# A nanobody against a carrier domain-containing protein

The starting design is a 119-residue nanobody set against a carrier domain-containing protein from Kibdelosporangium phytohabitans. Structures and binding outcomes are all computed, and nothing here has been measured. Numbering runs sequentially along each chain, not by an antibody scheme.

Target: MTETLDKRVVTETVAATARMICAEQPDVPEPNSVADLDSFSMVQIILELENIYHVRLLESLEEFDGAEFSELADIIVESAARNQNMG

Starting design: QVQLVESGGGLVQAGGSLRLSCAASGITSILQAMGWYRQAPGKERELVAGIRLSDGNTYYADSVKGRFTISRDNAKNTVYLQMNSLKPEDTAVYYCAAYSKRGRLRRYWGQGTQVTVSS

Structure prediction before any mutation:
């Protein structure tokens, strides 16, 4: 079992999580990117991703202005790698 | 450019109720959501409840579902947290938060209000 996060898998998980969270809300369209998300949806998605990957993301993402799910995935991979190096 | 002022905290016996208020002022037209976090001593701040200002859609942490209710008064730019069936583990400083996203996610914090639940 590998402990290393695969960016492609993380990107798919980000997109799936975003779609799941938005689908649970009335009148919220299916997102295709981070740019499609309002702040309420984004905070919920971030918190779910924190649970999935056991990382703290919200503080790191307050200055994030990327548009693509893959850009968010980069931050998750970096954050998870940083946590593994902490004793 | 956005200020949040909490009120309504205090000391209450287990099983009791409190209602927290958070009034937003400043450039409030940019805000899309508001919510409540709490921080117990020695713990990290955690999201408790949130509400989308445009349609009133809500979020609750599992630990408070069925006991806490978030609501809003758009005319006053105020959100409320009704806390019922309080438990000692609900003891924390409660912080109001507000959010905007104009490309970048921005979070604004209030000063916090202490809630203490005695057994």
């Amino acid at each position: 079992m590998t402990e290393t996060l695969d960016k492609r898998v993380v990107t798919e998980t980000v997109a799936a999580t975003a779609r799941m969270i938005c689908a649970e809300q009335p009148d919220v369209p299916e997102p295709n990117s981070v740019a499609d998300l309002d702040s309420f949806s984004m905070v919920q998605i971030i918190l779910e991703l924190e649970n999935i990957y056991h990382v703290r993301l919200l503080e790191s993402l307050e200055e994030f202005d990327g548009a693509e799910f893959s850009e968010l995935a980069d931050i998750i991979v970096e954050s998870a790698a940083r946590n593994q190096n902490m004793g | 450019q956005v200020q949040l002022v909490e009120s309504g905290g205090g000391l209450v016996q287990a099983g009791g109720s409190l209602r927290l208020s958070c009034a937003a002022s400043g450039i409030t037209s940019i805000l899309q959501a508001m919510g409540w976090y709490r921080q117990a001593p020695g713990k990290e701040r955690e999201l408790v409840a949130g509400i989308r200002l445009s349609d009133g859609n809500t979020y609750y942490a599992d630990s408070v579902k069925g006991r806490f209710t978030i609501s809003r008064d758009n005319a006053k730019n105020t959100v409320y947290l009704q806390m019922n069936s309080l438990k000692p583990e609900d003891t924390a400083v409660y912080y109001c938060a507000a959010y905007s996203k104009r490309g970048r996610l921005r979070r604004y914090w209030g000063q916090g209000t202490q809630v203490t639940v005695s057994s």

The nanobody's CDR1 and CDR2 loops gather around target Ser39 and Phe40, at the start of a helix. CDR3 reaches from that helix to an acidic loop bearing target Glu62 and Glu63, while framework Glu44 forms a salt bridge with target Arg56. Every mutation is in the binder, and each mutant is compared with the working design, the best so far.

## p.Asn57Leu

Assuming the binder acquires p.Asn57Leu, the complex is predicted to be less stable. In CDR2, Asn57 rests against target Gln25, whereas the mutant has no reliable placement. Leucine may be a poor neighbour for that polar amide.

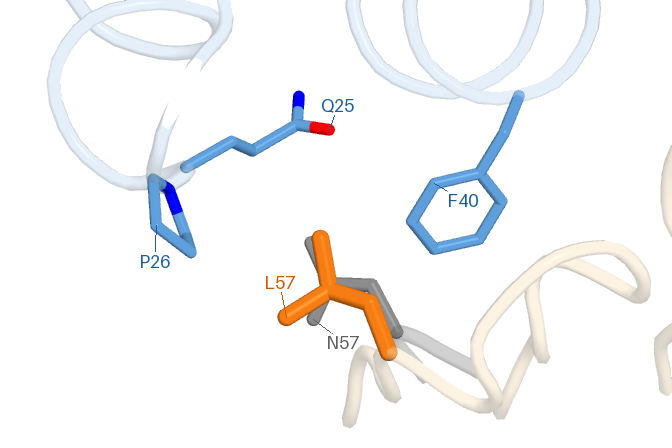
The p.Asn57Leu site near target Gln25 and Phe40, with the old side chain gray, the new one orange and target residues blue. Only one of the repeated predictions is pictured each time, with dashes for its possible hydrogen bonds; the text counts only contacts that most of the models share.

## p.Gly103Trp

The p.Gly103Trp mutant is expected to bind more weakly than the working design. Gly103, in CDR3, only grazes target Phe64 and Asp65. The mutant's pose is uncertain, and such faint contacts do not explain the loss.

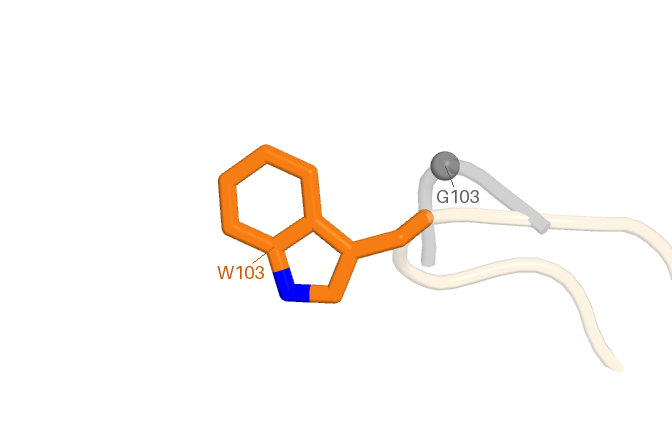
The p.Gly103Trp site, with no target residue close enough to draw.

## p.Arg107Asn

For p.Arg107Asn, predicted binding is lower. Arg107 of CDR3 lies against target Leu58 and forms a salt bridge with Glu62. Short, neutral asparagine cannot supply that charge pairing, which may be why no convincing pose emerges.

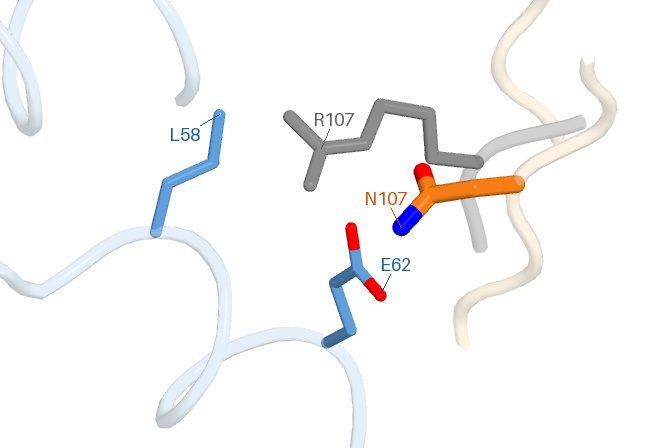
The p.Arg107Asn mutant overlaid on the earlier pose, beside target Leu58 and Glu62.

## p.Arg52Leu

Computed affinity falls with p.Arg52Leu. In CDR2, Arg52 hydrogen-bonds to target Gln25 and Ser41, pairs with Asp38 and leans on Phe40. Leucine can make none of those polar links, a likely reason the mutant cannot be placed confidently.

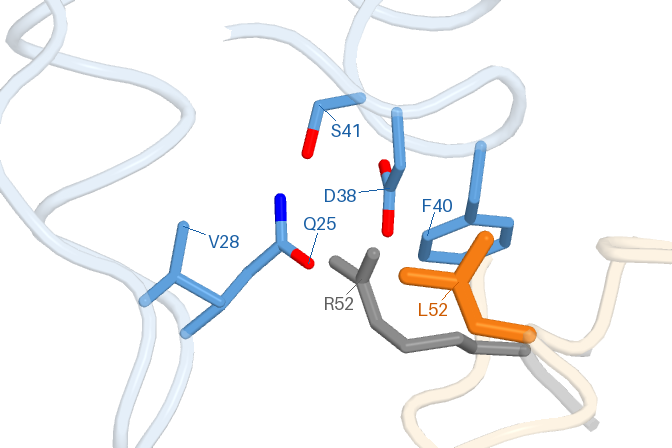
The p.Arg52Leu mutant overlaid on the earlier pose, near target Gln25, Asp38, Phe40 and Ser41.

## p.Tyr99Val

With p.Tyr99Val, the modelled complex is less stable. Tyr99 of CDR3 covers target Val43, and the mutant's position is unresolved. Valine is hydrophobic too, but may be too short to replace the ring.

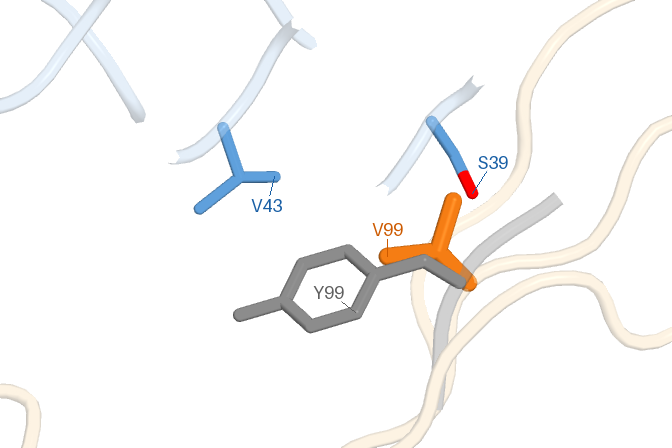
The p.Tyr99Val mutant overlaid on the earlier pose, beside target Ser39 and Val43.

## p.Arg104Lys

The p.Arg104Lys mutant and the working design are predicted to bind about equally. Arg104, in CDR3, touches target Glu62 and forms a salt bridge with Glu63; lysine lies against Asp65 instead. Binder Tyr37 gains target Leu58, while binder Leu105 loses Val43. The salt bridge seems dispensable, but the mutation is not kept.

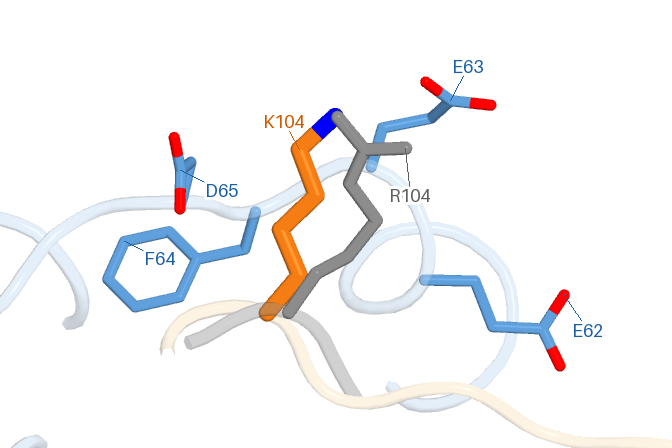
The p.Arg104Lys site beside target Glu62, Glu63 and Asp65.

## p.Tyr99Arg

For p.Tyr99Arg, computed binding is much lower, with no dependable pose. Replacing the ring with arginine would bring a charge against hydrophobic target Val43, which is probably costly.

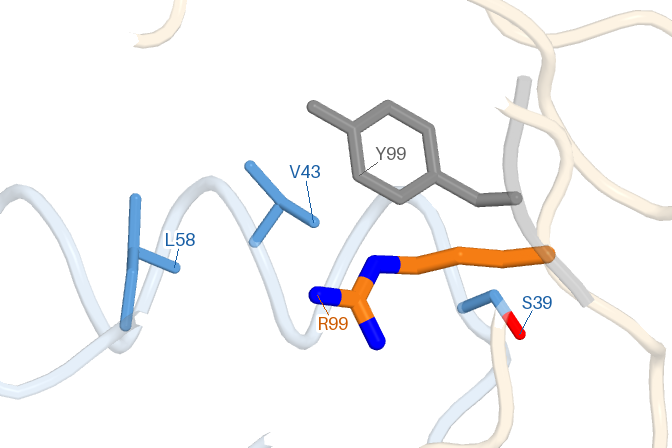
The p.Tyr99Arg site near target Ser39, Val43 and Leu58.

## p.Ser100Thr

Predicted affinity drops with p.Ser100Thr. Ser100 of CDR3 only brushes target Ser39, and the mutant docks uncertainly. Threonine's extra methyl might disturb the loop, but the contacts offer no clear explanation.

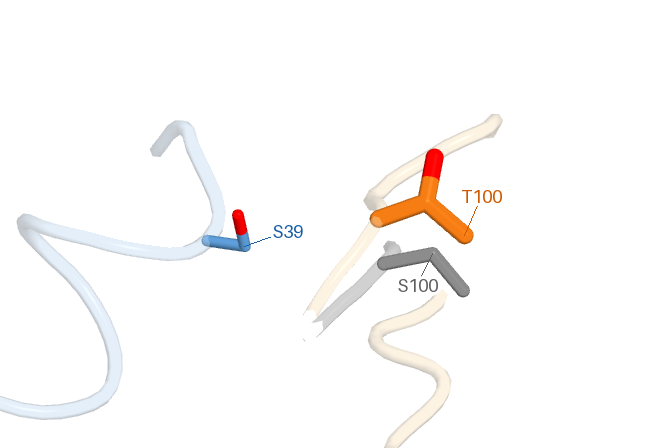
The p.Ser100Thr site beside target Ser39.

## p.Ile51Asp and p.Gly103Asp

Given p.Ile51Asp and p.Gly103Asp together, the complex is expected to be far less stable, and its arrangement is unclear. Ile51, in CDR2, scarcely meets target Phe40, and Gly103 skims the acidic loop. Aspartate could unsettle the nanobody's fold at 51 or repel the target at 103; the effects cannot be separated.

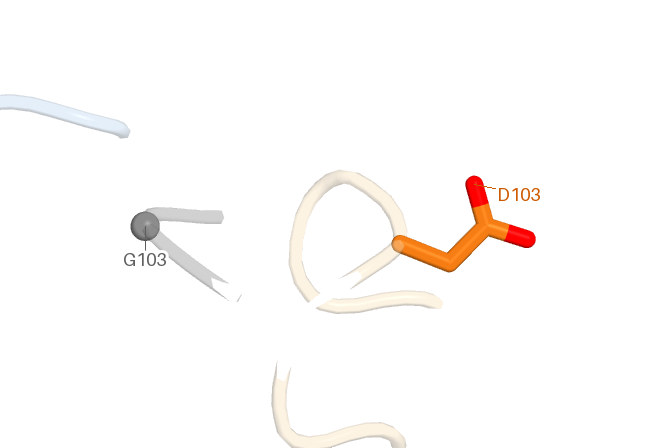
The p.Gly103Asp mutation overlaid on the earlier pose, with no target residue near enough to draw.

## p.Tyr59Arg and p.Tyr99Ser

The mutant with p.Tyr59Arg and p.Tyr99Ser is predicted to bind far more weakly. Tyr59 of CDR2 sits against target Phe40 and Gln44, and Tyr99 against Val43. Removing both rings plausibly strips cover from this helix and leaves the pose undefined, though each mutation's share is unknown.

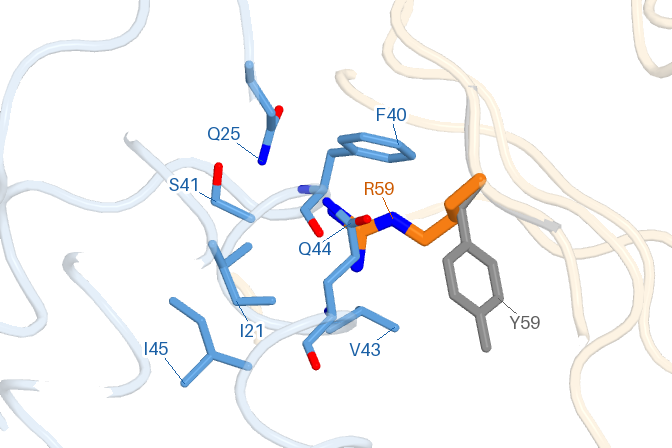
The p.Tyr59Arg mutation overlaid on the earlier pose, near target Phe40, Val43 and Gln44.

## p.Ile51Tyr and p.Arg104Leu

For p.Ile51Tyr with p.Arg104Leu, modelled binding is lower, and no trustworthy pose results. Tyrosine adds bulk at a position that hardly reaches target Phe40, and leucine removes the charge facing Glu63. Since the lysine mutant manages without that salt bridge, its loss need not be the cause.

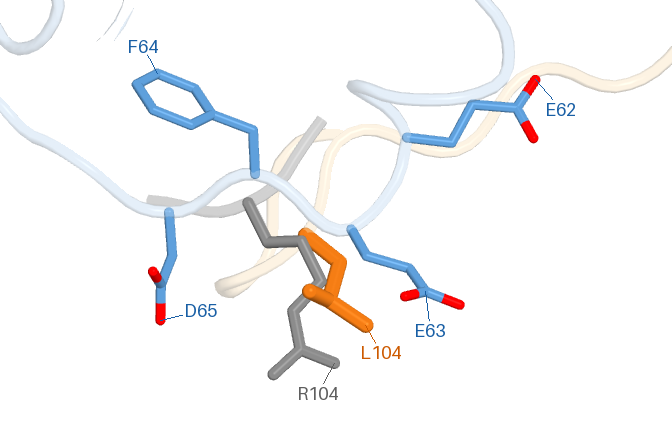
The p.Arg104Leu site beside target Glu62, Glu63 and Asp65.

## p.Lys101Tyr

Expected affinity is lower with p.Lys101Tyr. Lys101 of CDR3 hydrogen-bonds to the backbone of target Val34 and Leu37 and runs alongside Ser39 and Met42. The mutant lacks a settled pose, perhaps because a rigid ring cannot imitate a flexible amine reaching backbone carbonyls.

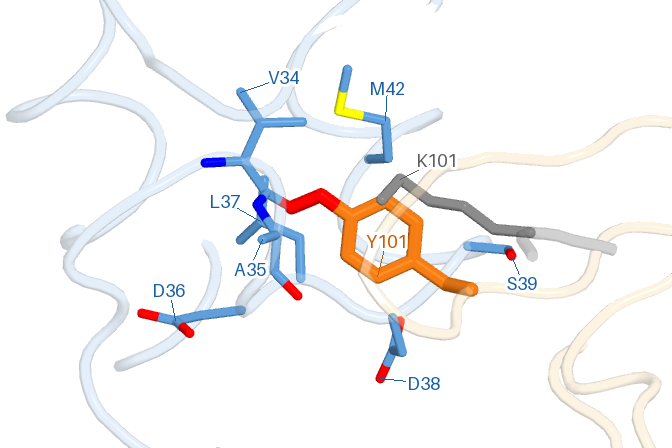
The p.Lys101Tyr site among target Val34, Leu37, Ser39 and Met42.

## p.Tyr99Lys

If the binder takes p.Tyr99Lys, the complex is predicted to be much less stable, again without a credible placement. Lysine, like arginine, fares worse than valine, suggesting that a positive charge near target Val43 compounds the loss of the ring.

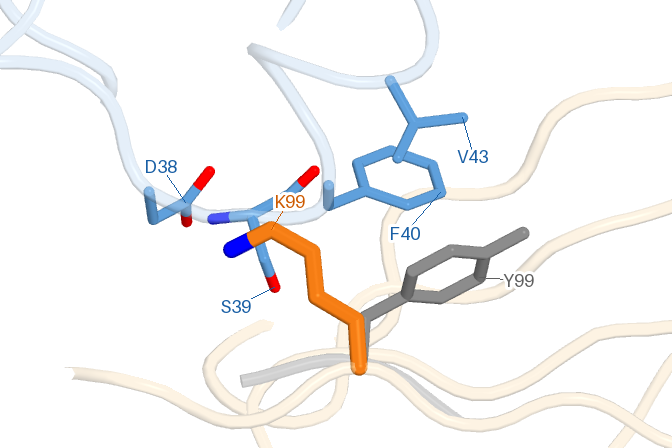
The p.Tyr99Lys mutant overlaid on the earlier pose, near target Ser39, Phe40 and Val43.

## p.Ile51Met

The p.Ile51Met mutant binds more weakly in the prediction, and its pose is doubtful. Isoleucine's marginal contact with target Phe40 does not account for this. It may instead support CDR2 from within, which would also fit both double mutants at this position.

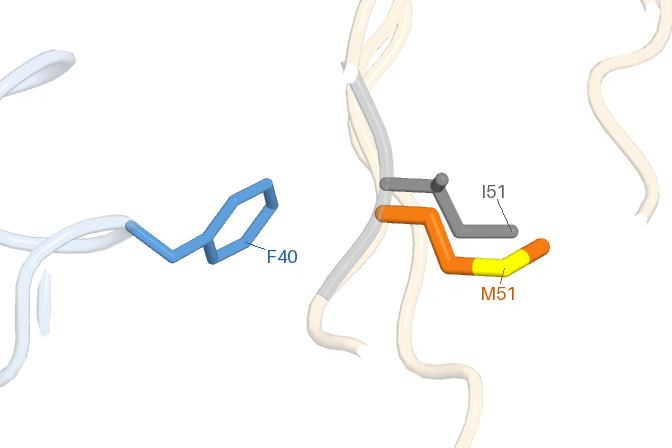
The p.Ile51Met site near target Phe40.

## p.Ala33Met

For p.Ala33Met, predicted binding is higher, and this mutant becomes the working design. In CDR1, alanine touches only target Phe40; methionine also reaches Val43, apparently covering more of the hydrophobic patch. Binder Gln32, Asn57 and Tyr59 gain contact with target Asp38, Phe40 and Leu47, respectively. Meanwhile, binder Leu47, Leu105 and Arg107 let go of target Leu47, Val43 and Leu58.

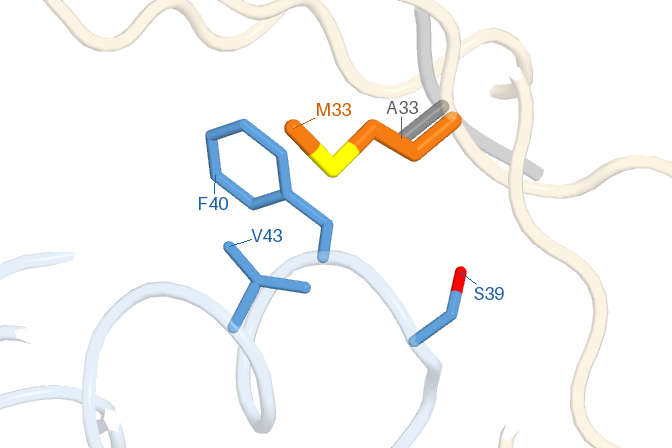
The p.Ala33Met site beside target Ser39, Phe40 and Val43.

## p.Leu105Phe

Computed affinity rises with p.Leu105Phe, which is carried forward. Leu105 of CDR3 now touches only target Ser39. Phenylalanine adds Met42, Val43, Leu61, Glu63 and Phe64, along with a backbone-to-backbone hydrogen bond to Phe64. It seems to fill a largely hydrophobic space between helix and loop. Binder Arg45, Leu47 and Arg107 also gain contacts with target Arg56, Leu58 and Glu59, respectively.

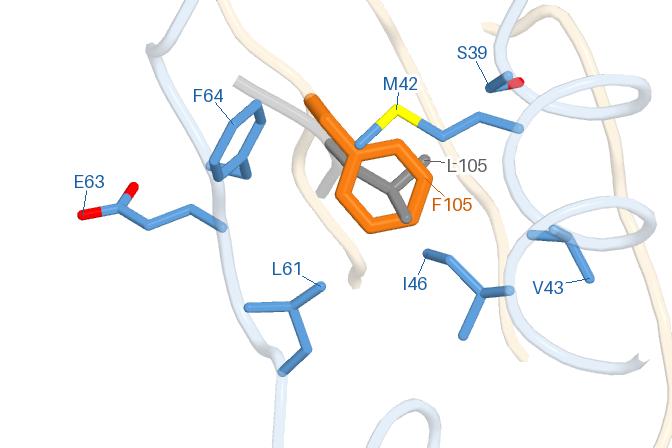
The p.Leu105Phe site among target Met42, Val43, Leu61 and Phe64.

## p.Asn57Pro

Once the binder carries p.Asn57Pro, the modelled complex is far less stable. Asn57 now hydrogen-bonds to target Gln25 and touches Phe40; proline retains only Phe40. Binder Arg45 loses its bond to target Arg56, and binder Leu47 shifts from target Leu58 to Leu47. As with leucine, losing the amide may matter, and proline could also strain CDR2.

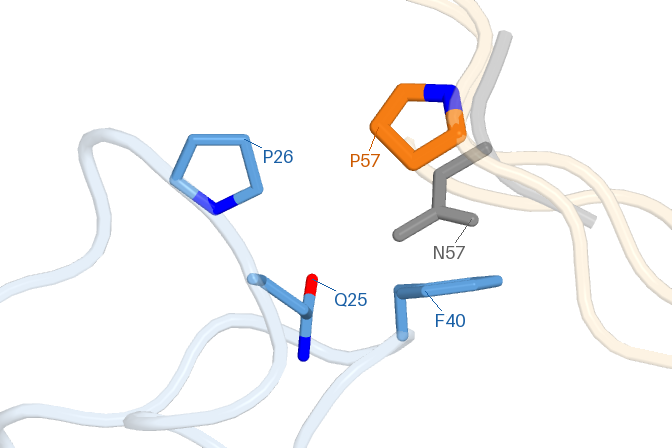
The p.Asn57Pro site near target Gln25, Pro26 and Phe40.

## p.Gly103Arg

The p.Gly103Arg mutant is expected to bind about as well as the working design and is not kept. Neither residue holds a lasting target contact, although binder Tyr59 loses target Gln44. Position 103 therefore appears not to need glycine, at least in this background.

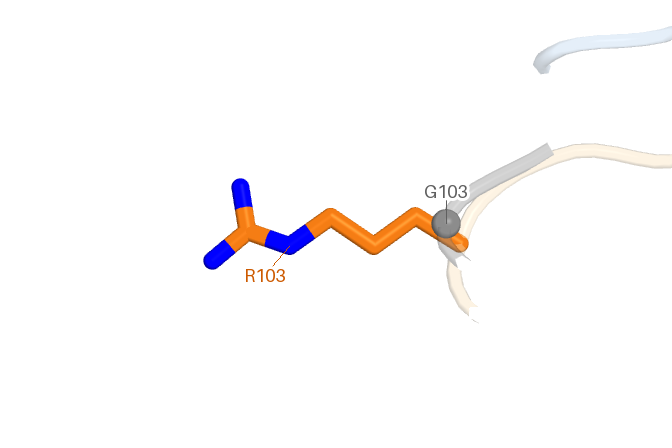
The p.Gly103Arg site, with no target residue within drawing range.

## p.Arg104Ile and p.Phe105Met

For p.Arg104Ile with p.Phe105Met, predicted binding is higher, and both are kept. Isoleucine gives up the salt bridge to target Glu63 but stays against Asp65. Methionine keeps target Ser39, Met42 and the backbone bond to Phe64, while shedding the ring's other contacts. These losses do not explain the gain, and neither mutation can be credited alone.

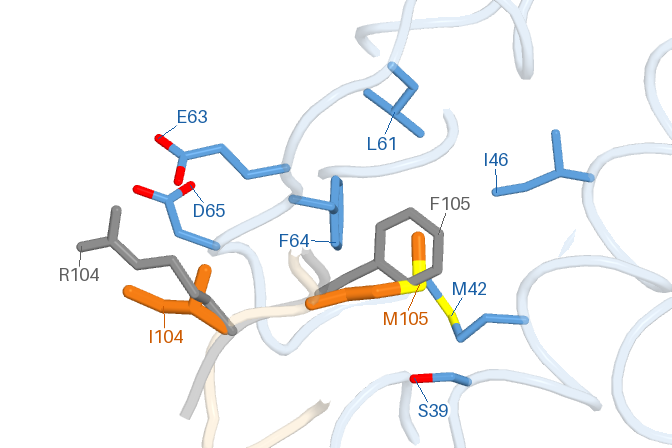
The p.Arg104Ile and p.Phe105Met sites near target Ser39, Met42, Phe64 and Asp65.

## The final design

The best design overall differs from the start by p.Ala33Met, p.Arg104Ile and p.Leu105Met. Its predicted binding is far better, though its modelled interface is only moderately certain.

Final design: QVQLVESGGGLVQAGGSLRLSCAASGITSILQMMGWYRQAPGKERELVAGIRLSDGNTYYADSVKGRFTISRDNAKNTVYLQMNSLKPEDTAVYYCAAYSKRGIMRRYWGQGTQVTVSS

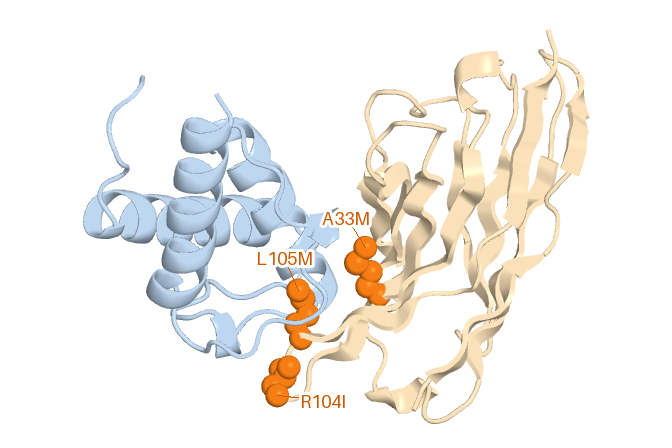
The final complex, with the target pale blue, the binder pale orange and side chains changed from the start as orange spheres.

## What this target wants from a binder

The predictions favor hydrophobic cover for target Phe40 and Val43, supplied by binder Met33, Tyr99 and probably Tyr59. At binder position 105, they favor phenylalanine or, alongside Ile104, methionine, reaching target Met42 while the backbone bonds to Phe64.

Around this patch, they favor long, positive binder side chains with specific partners: Arg52 for target Asp38 and Gln25, Lys101 for the backbone of Val34 and Leu37, and Arg107 for Glu62. Binder position 104 does not appear to need a charge.

They argue against shortening binder Tyr99 or making it positive, placing leucine or proline at 57, and replacing Ile51. Threonine at 100 and tryptophan at 103 also weaken predicted binding, so a position with little target contact is not necessarily free to change.